Engineer: The target is a winged helix-turn-helix transcriptional regulator from Streptomyces, possibly just one domain of it, and the binder is a nanobody.

Target sequence: MAVLVLGELGRNGTSRFGQLRQALAGVSEKMLTQTLRTLERDGLVSRTVYPEVPPHVEYELTALARRYGNR

Starting design: QVQLVESGGGSVQAGGSLRLSCVASGDIDDDYAFGWFRQAPGKEREGVAALIKSDGITYYADSVKGRFTVSLDNAKNTVYLQMNSLKPEDTALYYCAAWHLEYAGSSLNSPDYYWGQGTQVTVSA

This is the structural model for those sequences.
Amino acid sequence: MAVLVLGELGRNGTSRFGQLRQALAGVSEKMLTQTLRTLERDGLVSRTVYPEVPPHVEYELTALARRYGNR
Amino acid sequence: QVQLVESGGGSVQAGGSLRLSCVASGDIDDDYAFGWFRQAPGKEREGVAALIKSDGITYYADSVKGRFTVSLDNAKNTVYLQMNSLKPEDTALYYCAAWHLEYAGSSLNSPDYYWGQGTQVTVSA
Repeated sequence: MAVLVLGELGRNGTSRFGQLRQALAGVSEKMLTQTLRTLERDGLVSRTVYPEVPPHVEYELTALARRYGNR
Repeated sequence: QVQLVESGGGSVQAGGSLRLSCVASGDIDDDYAFGWFRQAPGKEREGVAALIKSDGITYYADSVKGRFTVSLDNAKNTVYLQMNSLKPEDTALYYCAAWHLEYAGSSLNSPDYYWGQGTQVTVSA
């Protein structure tokens, strides 16, 4: 799962949850949420909440993930 | 599977205050956000304030910053909107909303959003 999420972010850049779920066939919302939380905790994904109403959330690779994952 | 009931609307003179309440019931977990939206006659529904259940972080429209405060009583699943320094342009039908922060798309018409029936706020000059 984690490799698939990192690969998708590498290809498409900054993405919302719905975009990632559509790209990753057969992934449940719960599985994707847990994977993104793990990747954020590990410093591989950056999660940004934009301060509007309603707020929206975007995900992107960190600089660390781009150096190691893009080989 | 989420129900929302608003209360606290009314009429007030400019400069006055009102406090709206919204009781949420149903299957709500920490991944939810709550918010207040408003719709004036002839305008589209716009976001006013939001609060994230898990960490209590709040967001406001620029037009209400410093005047309105959103808060949550987690034990009662009740969301409040304290509206101070009210202006005639704040006149609108105010809606309470709930949604999953992660899943919800940009469209307020999406089934990802749960809505109350609205409470009227009228601010006279």

How does the nanobody sit?

Analyst: Every complex here is a computed model, and every binding outcome is a prediction rather than a measurement. Numbering runs sequentially along each chain, with no antibody scheme.

The binder's F37, Y59, W99, L101, L108 and Y113 gather around the valines and prolines between the target's V49 and V57. In CDR3, E102 forms a salt bridge with target R47 and a hydrogen bond with target Y59, Y103 lies against target F17 and E29, and the backbone of A104 hydrogen-bonds to target R16. From CDR1, D31 pairs with target R37.

Engineer: The first trial is Y103W. What does that swap do?

Analyst: The tyrosine rests on the target's F17 and E29, both in helices. Tryptophan is predicted to strengthen binding, and this becomes the best design so far. It keeps those contacts, reaches target K30 and hydrogen-bonds to target T33. The larger ring probably covers this surface more fully, although binder E102 loses its contact with target F17.

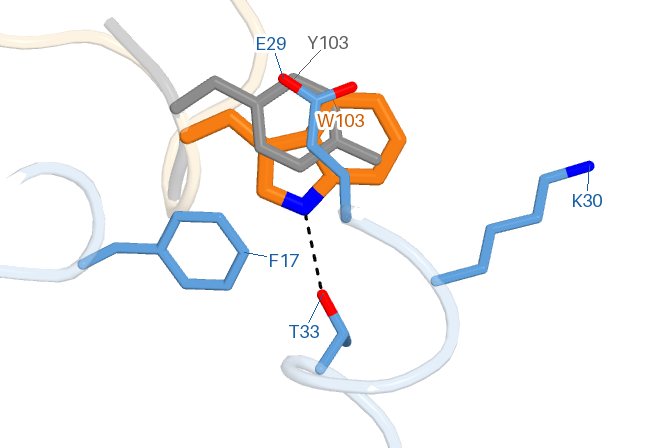
Y103W with target F17, E29, K30 and T33, showing the old side chain in gray, the new one in orange and target residues in blue. In every panel, a dashed line is a polar contact in that particular model; only those that persist from model to model count as bonds in the text.

Engineer: What about L108E, further along CDR3?

Analyst: The leucine sits against target P54. The swap is predicted to weaken binding, so leucine stays. Glutamate only grazes the proline, and binder F37 and A50 lose touch with target V53. A charged group seems a poor match for this nonpolar part of the loop.

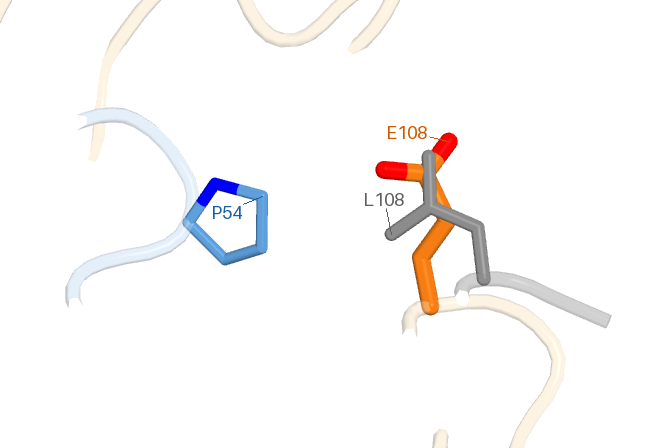
L108E beside target P54.

Engineer: And L108P/Y113E?

Analyst: Both CDR3 residues lean on target P54. Replacing them is predicted to weaken binding, and the pair is dropped. Neither new residue holds a steady contact, and binder F37 and A50 again leave target V53, though binder L101 gains target P55. Lost nonpolar cover is the likely cost, but it can't be divided between the swaps.

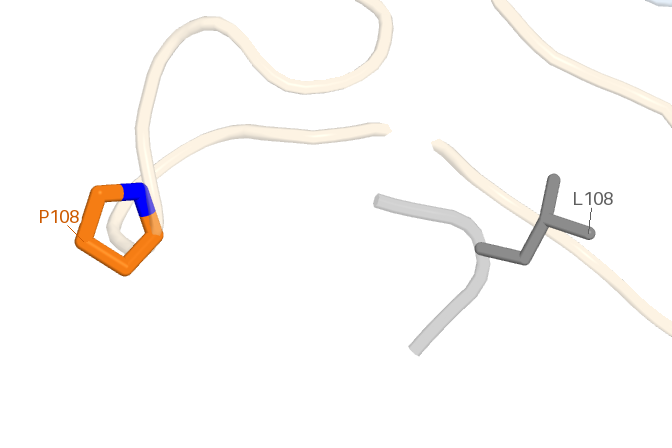
L108P, with the old binder laid onto the new pose and no target residue near enough to draw.

Engineer: How does D31G/A50D fare?

Analyst: Binder D31 makes the salt bridge to target R37, and A50 in CDR2 touches target V53. Together the swaps are predicted to weaken binding greatly, so neither is kept. The model gives no reliable pose to read contacts from. Removing a charge pair could hurt, as could placing an acid beside a valine.

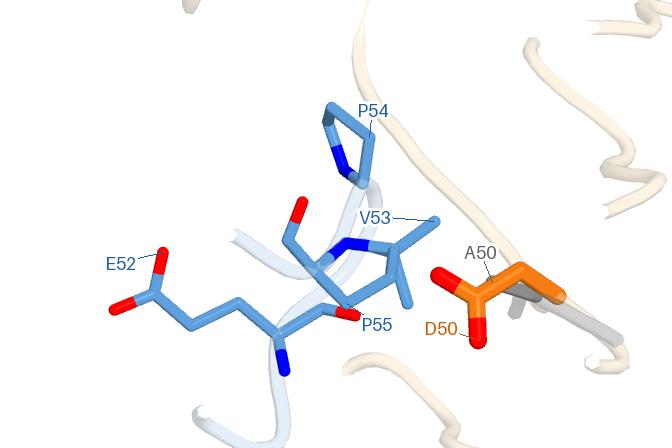
A50D with target E52, V53, P54 and P55.

Engineer: D112K reverses a charge in CDR3. What follows?

Analyst: The aspartate has no stable contact with the target. Lysine is predicted to strengthen binding and joins W103 in the best design so far. It forms a salt bridge with target E29, and binder E102 regains target F17. The gain plausibly comes from offering that target acid an opposite charge on a side chain long enough to reach it.

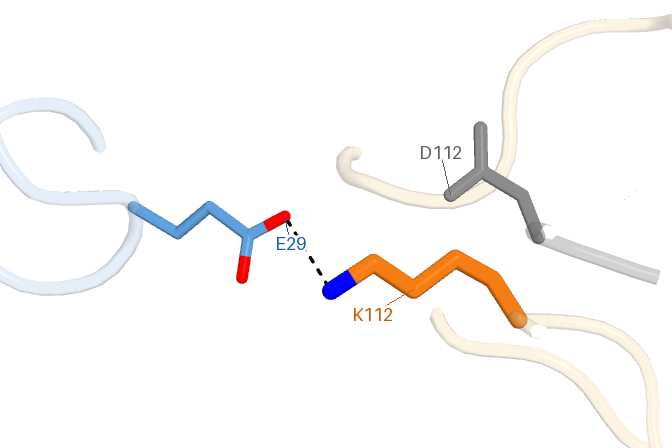
D112K beside target E29.

Engineer: What happens with E102M?

Analyst: The glutamate touches target F17, pairs with R47 and hydrogen-bonds to the target's Y59. Methionine is predicted to weaken binding sharply and is set aside. It lies against target F17 and T33 but makes neither polar interaction, which suggests that similar bulk can't stand in for the carboxylate.

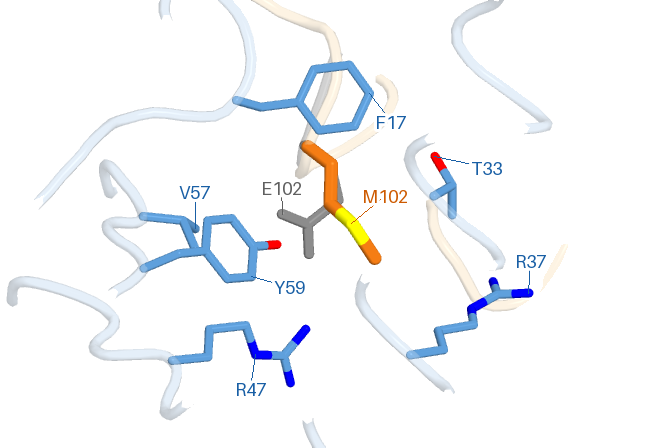
E102M among target F17, T33, R37, R47 and Y59.

Engineer: And D31Y, in CDR1?

Analyst: Aspartate there pairs with target R37. This swap is predicted to weaken binding, so D31 remains. Tyrosine rests on target T33 and R37 and hydrogen-bonds to the arginine, while binder W103 loses target K30. The new contacts apparently don't repay the loss of that packing and the salt bridge.

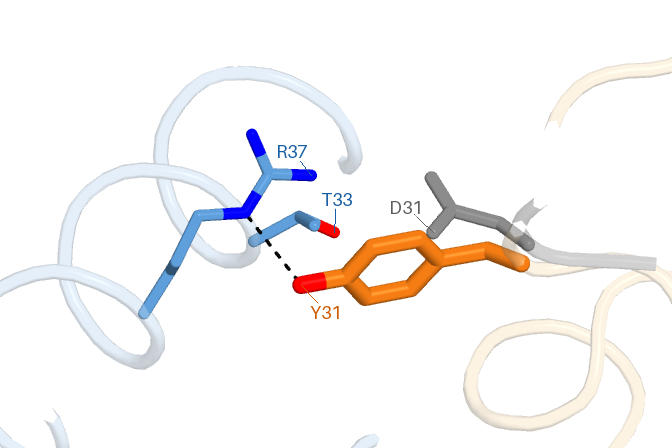
D31Y with target T33 and R37.

Engineer: What does D55N/E102D do?

Analyst: D55 in CDR2 has no steady partner, while E102 engages the target's F17, R47 and Y59. The pair is predicted to strengthen binding, and both swaps carry forward. N55 is equally unengaged, but D102 keeps the glutamate's partners and adds a salt bridge to target R37. The shorter acid may sit better between the arginines, though the trial doesn't isolate it.

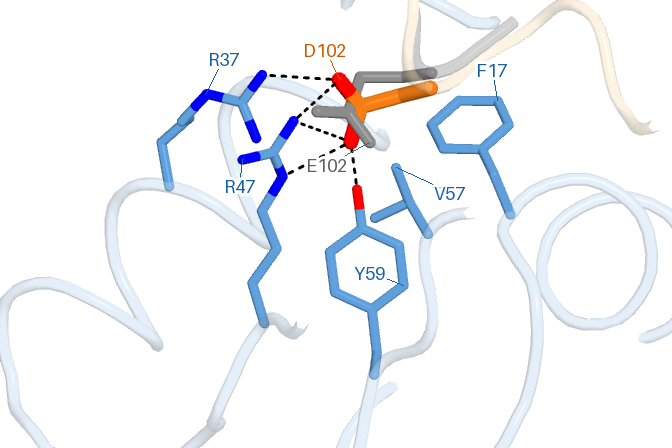
E102D among target F17, R37, R47, V57 and Y59.

Engineer: How about W103N?

Analyst: Tryptophan spans target F17, E29 and K30 and hydrogen-bonds to T33. Asparagine is predicted to weaken binding by a wide margin, so W103 stays. The small amide only brushes target F17 and E29. Binder F37 also loses target V53, and binder S106 loses a hydrogen bond to target R16. With tyrosine falling between the two, broad ring surface seems to be what counts here.

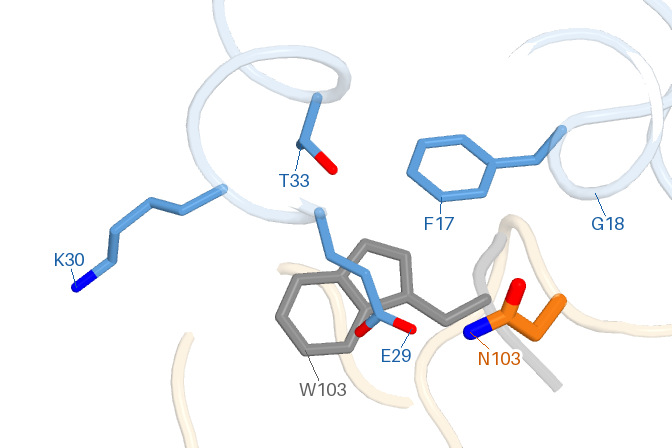
W103N with target F17, G18, E29, K30 and T33.

Engineer: D102K is another charge reversal. What is the prediction?

Analyst: The aspartate bridges target R37 and R47 and also contacts the target's F17 and Y59. Lysine is predicted to weaken binding severely and isn't adopted. No trustworthy pose emerges, but repulsion from the arginines is a reasonable inference.

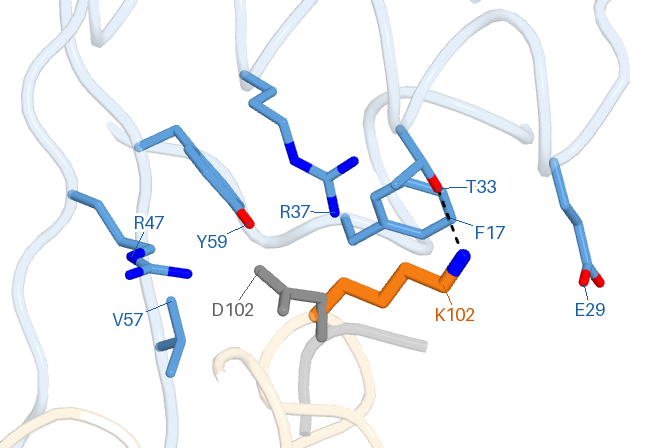
D102K among target F17, T33, R37, R47 and Y59.

Engineer: And A33V/N109D?

Analyst: Neither A33 in CDR1 nor N109 in CDR3 touches the target consistently. Predicted binding is essentially unchanged, and the best design so far takes neither swap. The replacements find no steady partners either, which may be why. Binder A50 settles against target V53 without evident benefit.

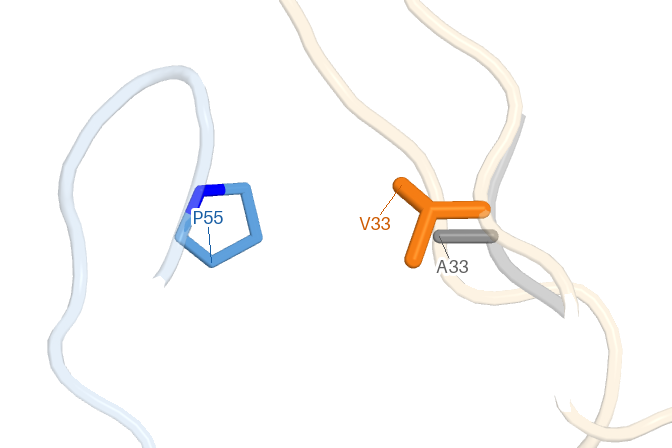
A33V near target P55.

Engineer: What about A50L, in CDR2?

Analyst: In the best design so far, this alanine just skims target V53 and P55. Leucine is predicted to weaken binding greatly, so alanine stays. It contacts both residues, but binder Y59 loses target V49 and P55, and binder W99 shifts from target P54 to P55. The extra bulk probably pushes the loop out of its seat.

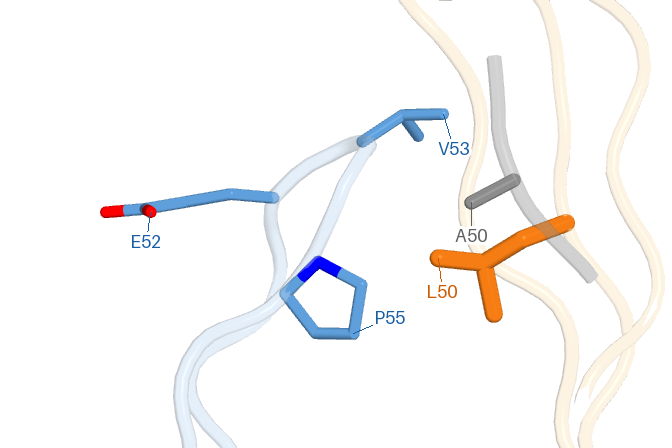
A50L with target E52, V53 and P55.

Engineer: How does A33V/L101I compare?

Analyst: A33 has no lasting contact, and L101 in CDR3 lies on target P55 and V57. This combination is predicted to strengthen binding, and both swaps enter the best design so far. V33 remains unengaged, and I101 keeps only V57. Binder A50 gains target V53, H100 meets target T33, and D102 hydrogen-bonds to that threonine. Meanwhile, binder D102, S106 and Y113 lose their interactions with target R47, R16 and P54, respectively.

Isoleucine branches near the backbone and may reshape CDR3. But neither swap appears alone, and this mixed exchange of contacts doesn't clearly explain the gain.

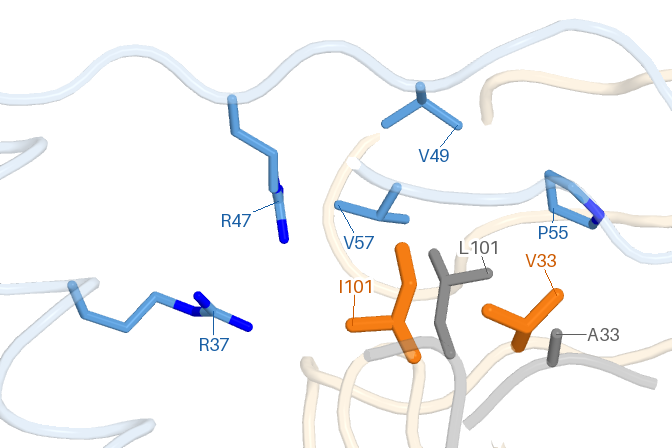
L101I and A33V with target R37, R47, V49, P55 and V57.

Engineer: What does A50L do on this new background?

Analyst: The alanine now rests against target V53. Once more, leucine is predicted to weaken binding greatly and is left out. It touches target P55 instead, as W99 of the binder now does, while binder F37 loses target P54 and binder Y59 loses target V49 and P55. Crowding again looks likely.

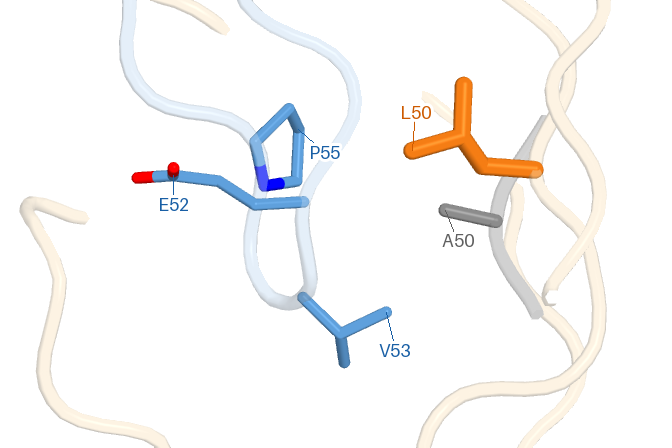
A50L beside target E52, V53 and P55.

Engineer: And D31Y/D102W?

Analyst: Both aspartates pair with target R37, and D102 also contacts the target's F17, T33 and Y59. The swaps are predicted to weaken binding drastically, so both acids stay. The pose is too uncertain to interpret, but R37 presumably loses its charge partners, and the rings may be hard to accommodate.

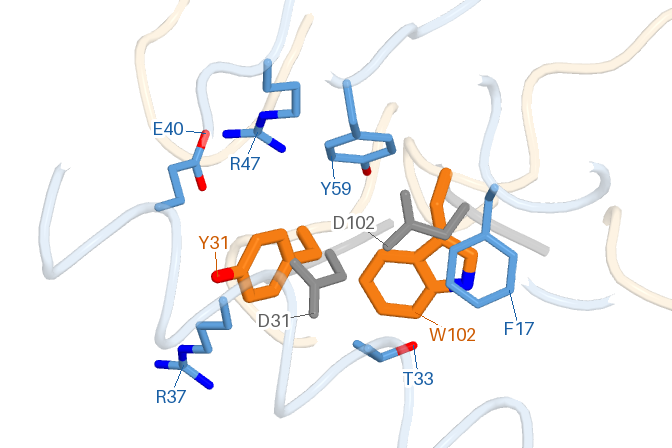
D102W and D31Y with target F17, T33, R37, E40, R47 and Y59.

Engineer: What comes of D102E/S106L?

Analyst: D102 has the contacts just described, and S106, also in CDR3, only grazes target R16. This pair is predicted to weaken binding heavily and is discarded. E102 pairs with target R47 in place of R37, keeps target F17 and Y59, and touches T33 without a hydrogen bond. L106 hardly reaches target G18. Binder H100 loses target T33, W103 loses its hydrogen bond there, and F37 loses target V53. CDR3 may be displaced, but either swap could be responsible.

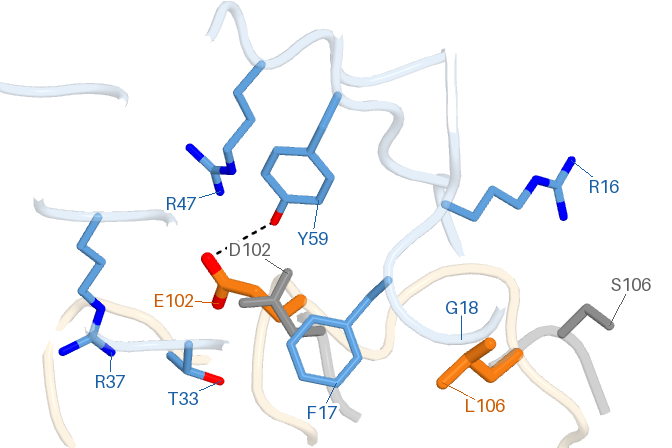
D102E and S106L with target R16, F17, G18, T33, R37, R47 and Y59.

Engineer: How about W99F, in CDR3?

Analyst: The tryptophan lies against target P54. Phenylalanine is predicted to weaken binding sharply, so W99 is retained. The smaller ring touches target P54 and P55, and binder G105 gains a backbone hydrogen bond with P55. However, binder D102 and W103 lose their hydrogen bonds to target T33, and F37 loses target V53. The larger ring may help set the position of the whole interface.

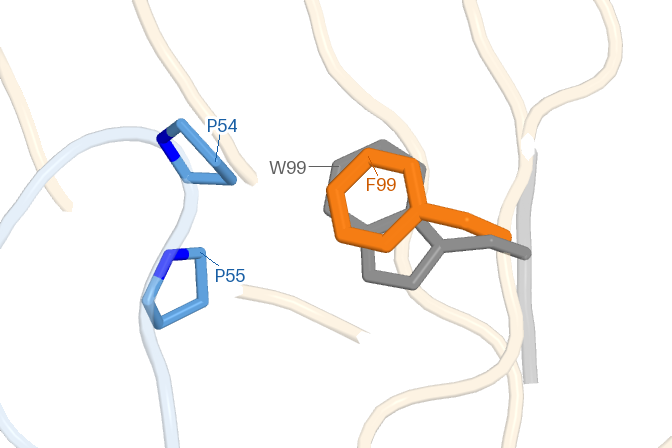
W99F with target P54 and P55.

Engineer: And D31L/D102F?

Analyst: These acids share target R37, with D102 also touching target F17 and hydrogen-bonding to the target's T33 and Y59. The replacements are predicted to weaken binding greatly and aren't kept. There is no dependable pose, but neither nonpolar side chain can supply those polar interactions, which is the probable cost.

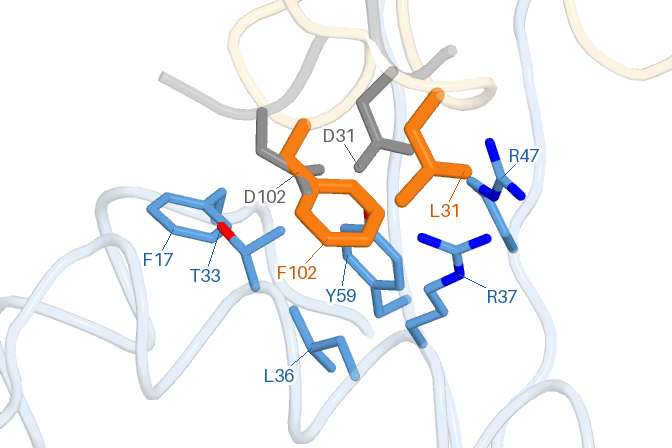
D102F and D31L with target F17, T33, L36, R37, R47 and Y59.

Engineer: Which design is best overall?

Analyst: It carries A33V/D55N/L101I/E102D/Y103W/D112K. Together these swaps are predicted to strengthen binding greatly over the start, and the interface is modeled with confidence.

Final design: QVQLVESGGGSVQAGGSLRLSCVASGDIDDDYVFGWFRQAPGKEREGVAALIKSNGITYYADSVKGRFTVSLDNAKNTVYLQMNSLKPEDTALYYCAAWHIDWAGSSLNSPKYYWGQGTQVTVSA

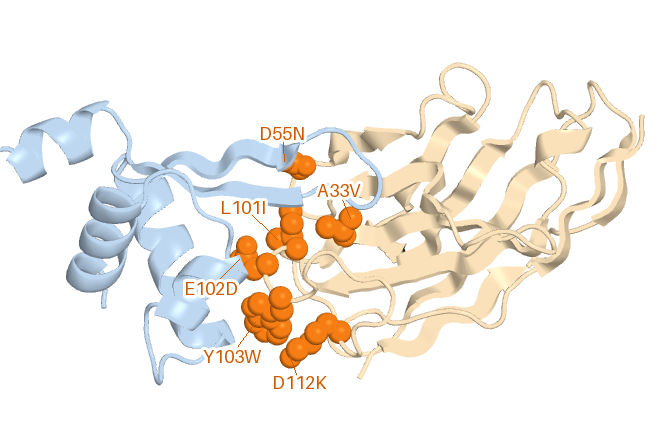
The whole final complex, with the target in pale blue, the binder in pale orange and side chains that differ from the start as orange spheres.

Engineer: So what does this target want from a binder?

Analyst: On the target's helices, the predictions favor matched charges and a broad ring. That means binder acids at 31 and 102 facing target R37, lysine at 112 facing target E29, and tryptophan at 103 covering target F17, E29 and K30. Aspartate at 102 and isoleucine at 101 belong to the favored combination, though each arrives with another swap.

Around the target's valine- and proline-rich stretch, they favor snug, largely nonpolar packing from binder F37, Y59, W99, I101 and L108, with a small alanine at 50. They argue against removing or reversing the acids at 31 and 102, shrinking the rings at 99 or 103, putting an acid at 108, or adding bulk at 50, where a new local contact comes at the expense of its neighbors.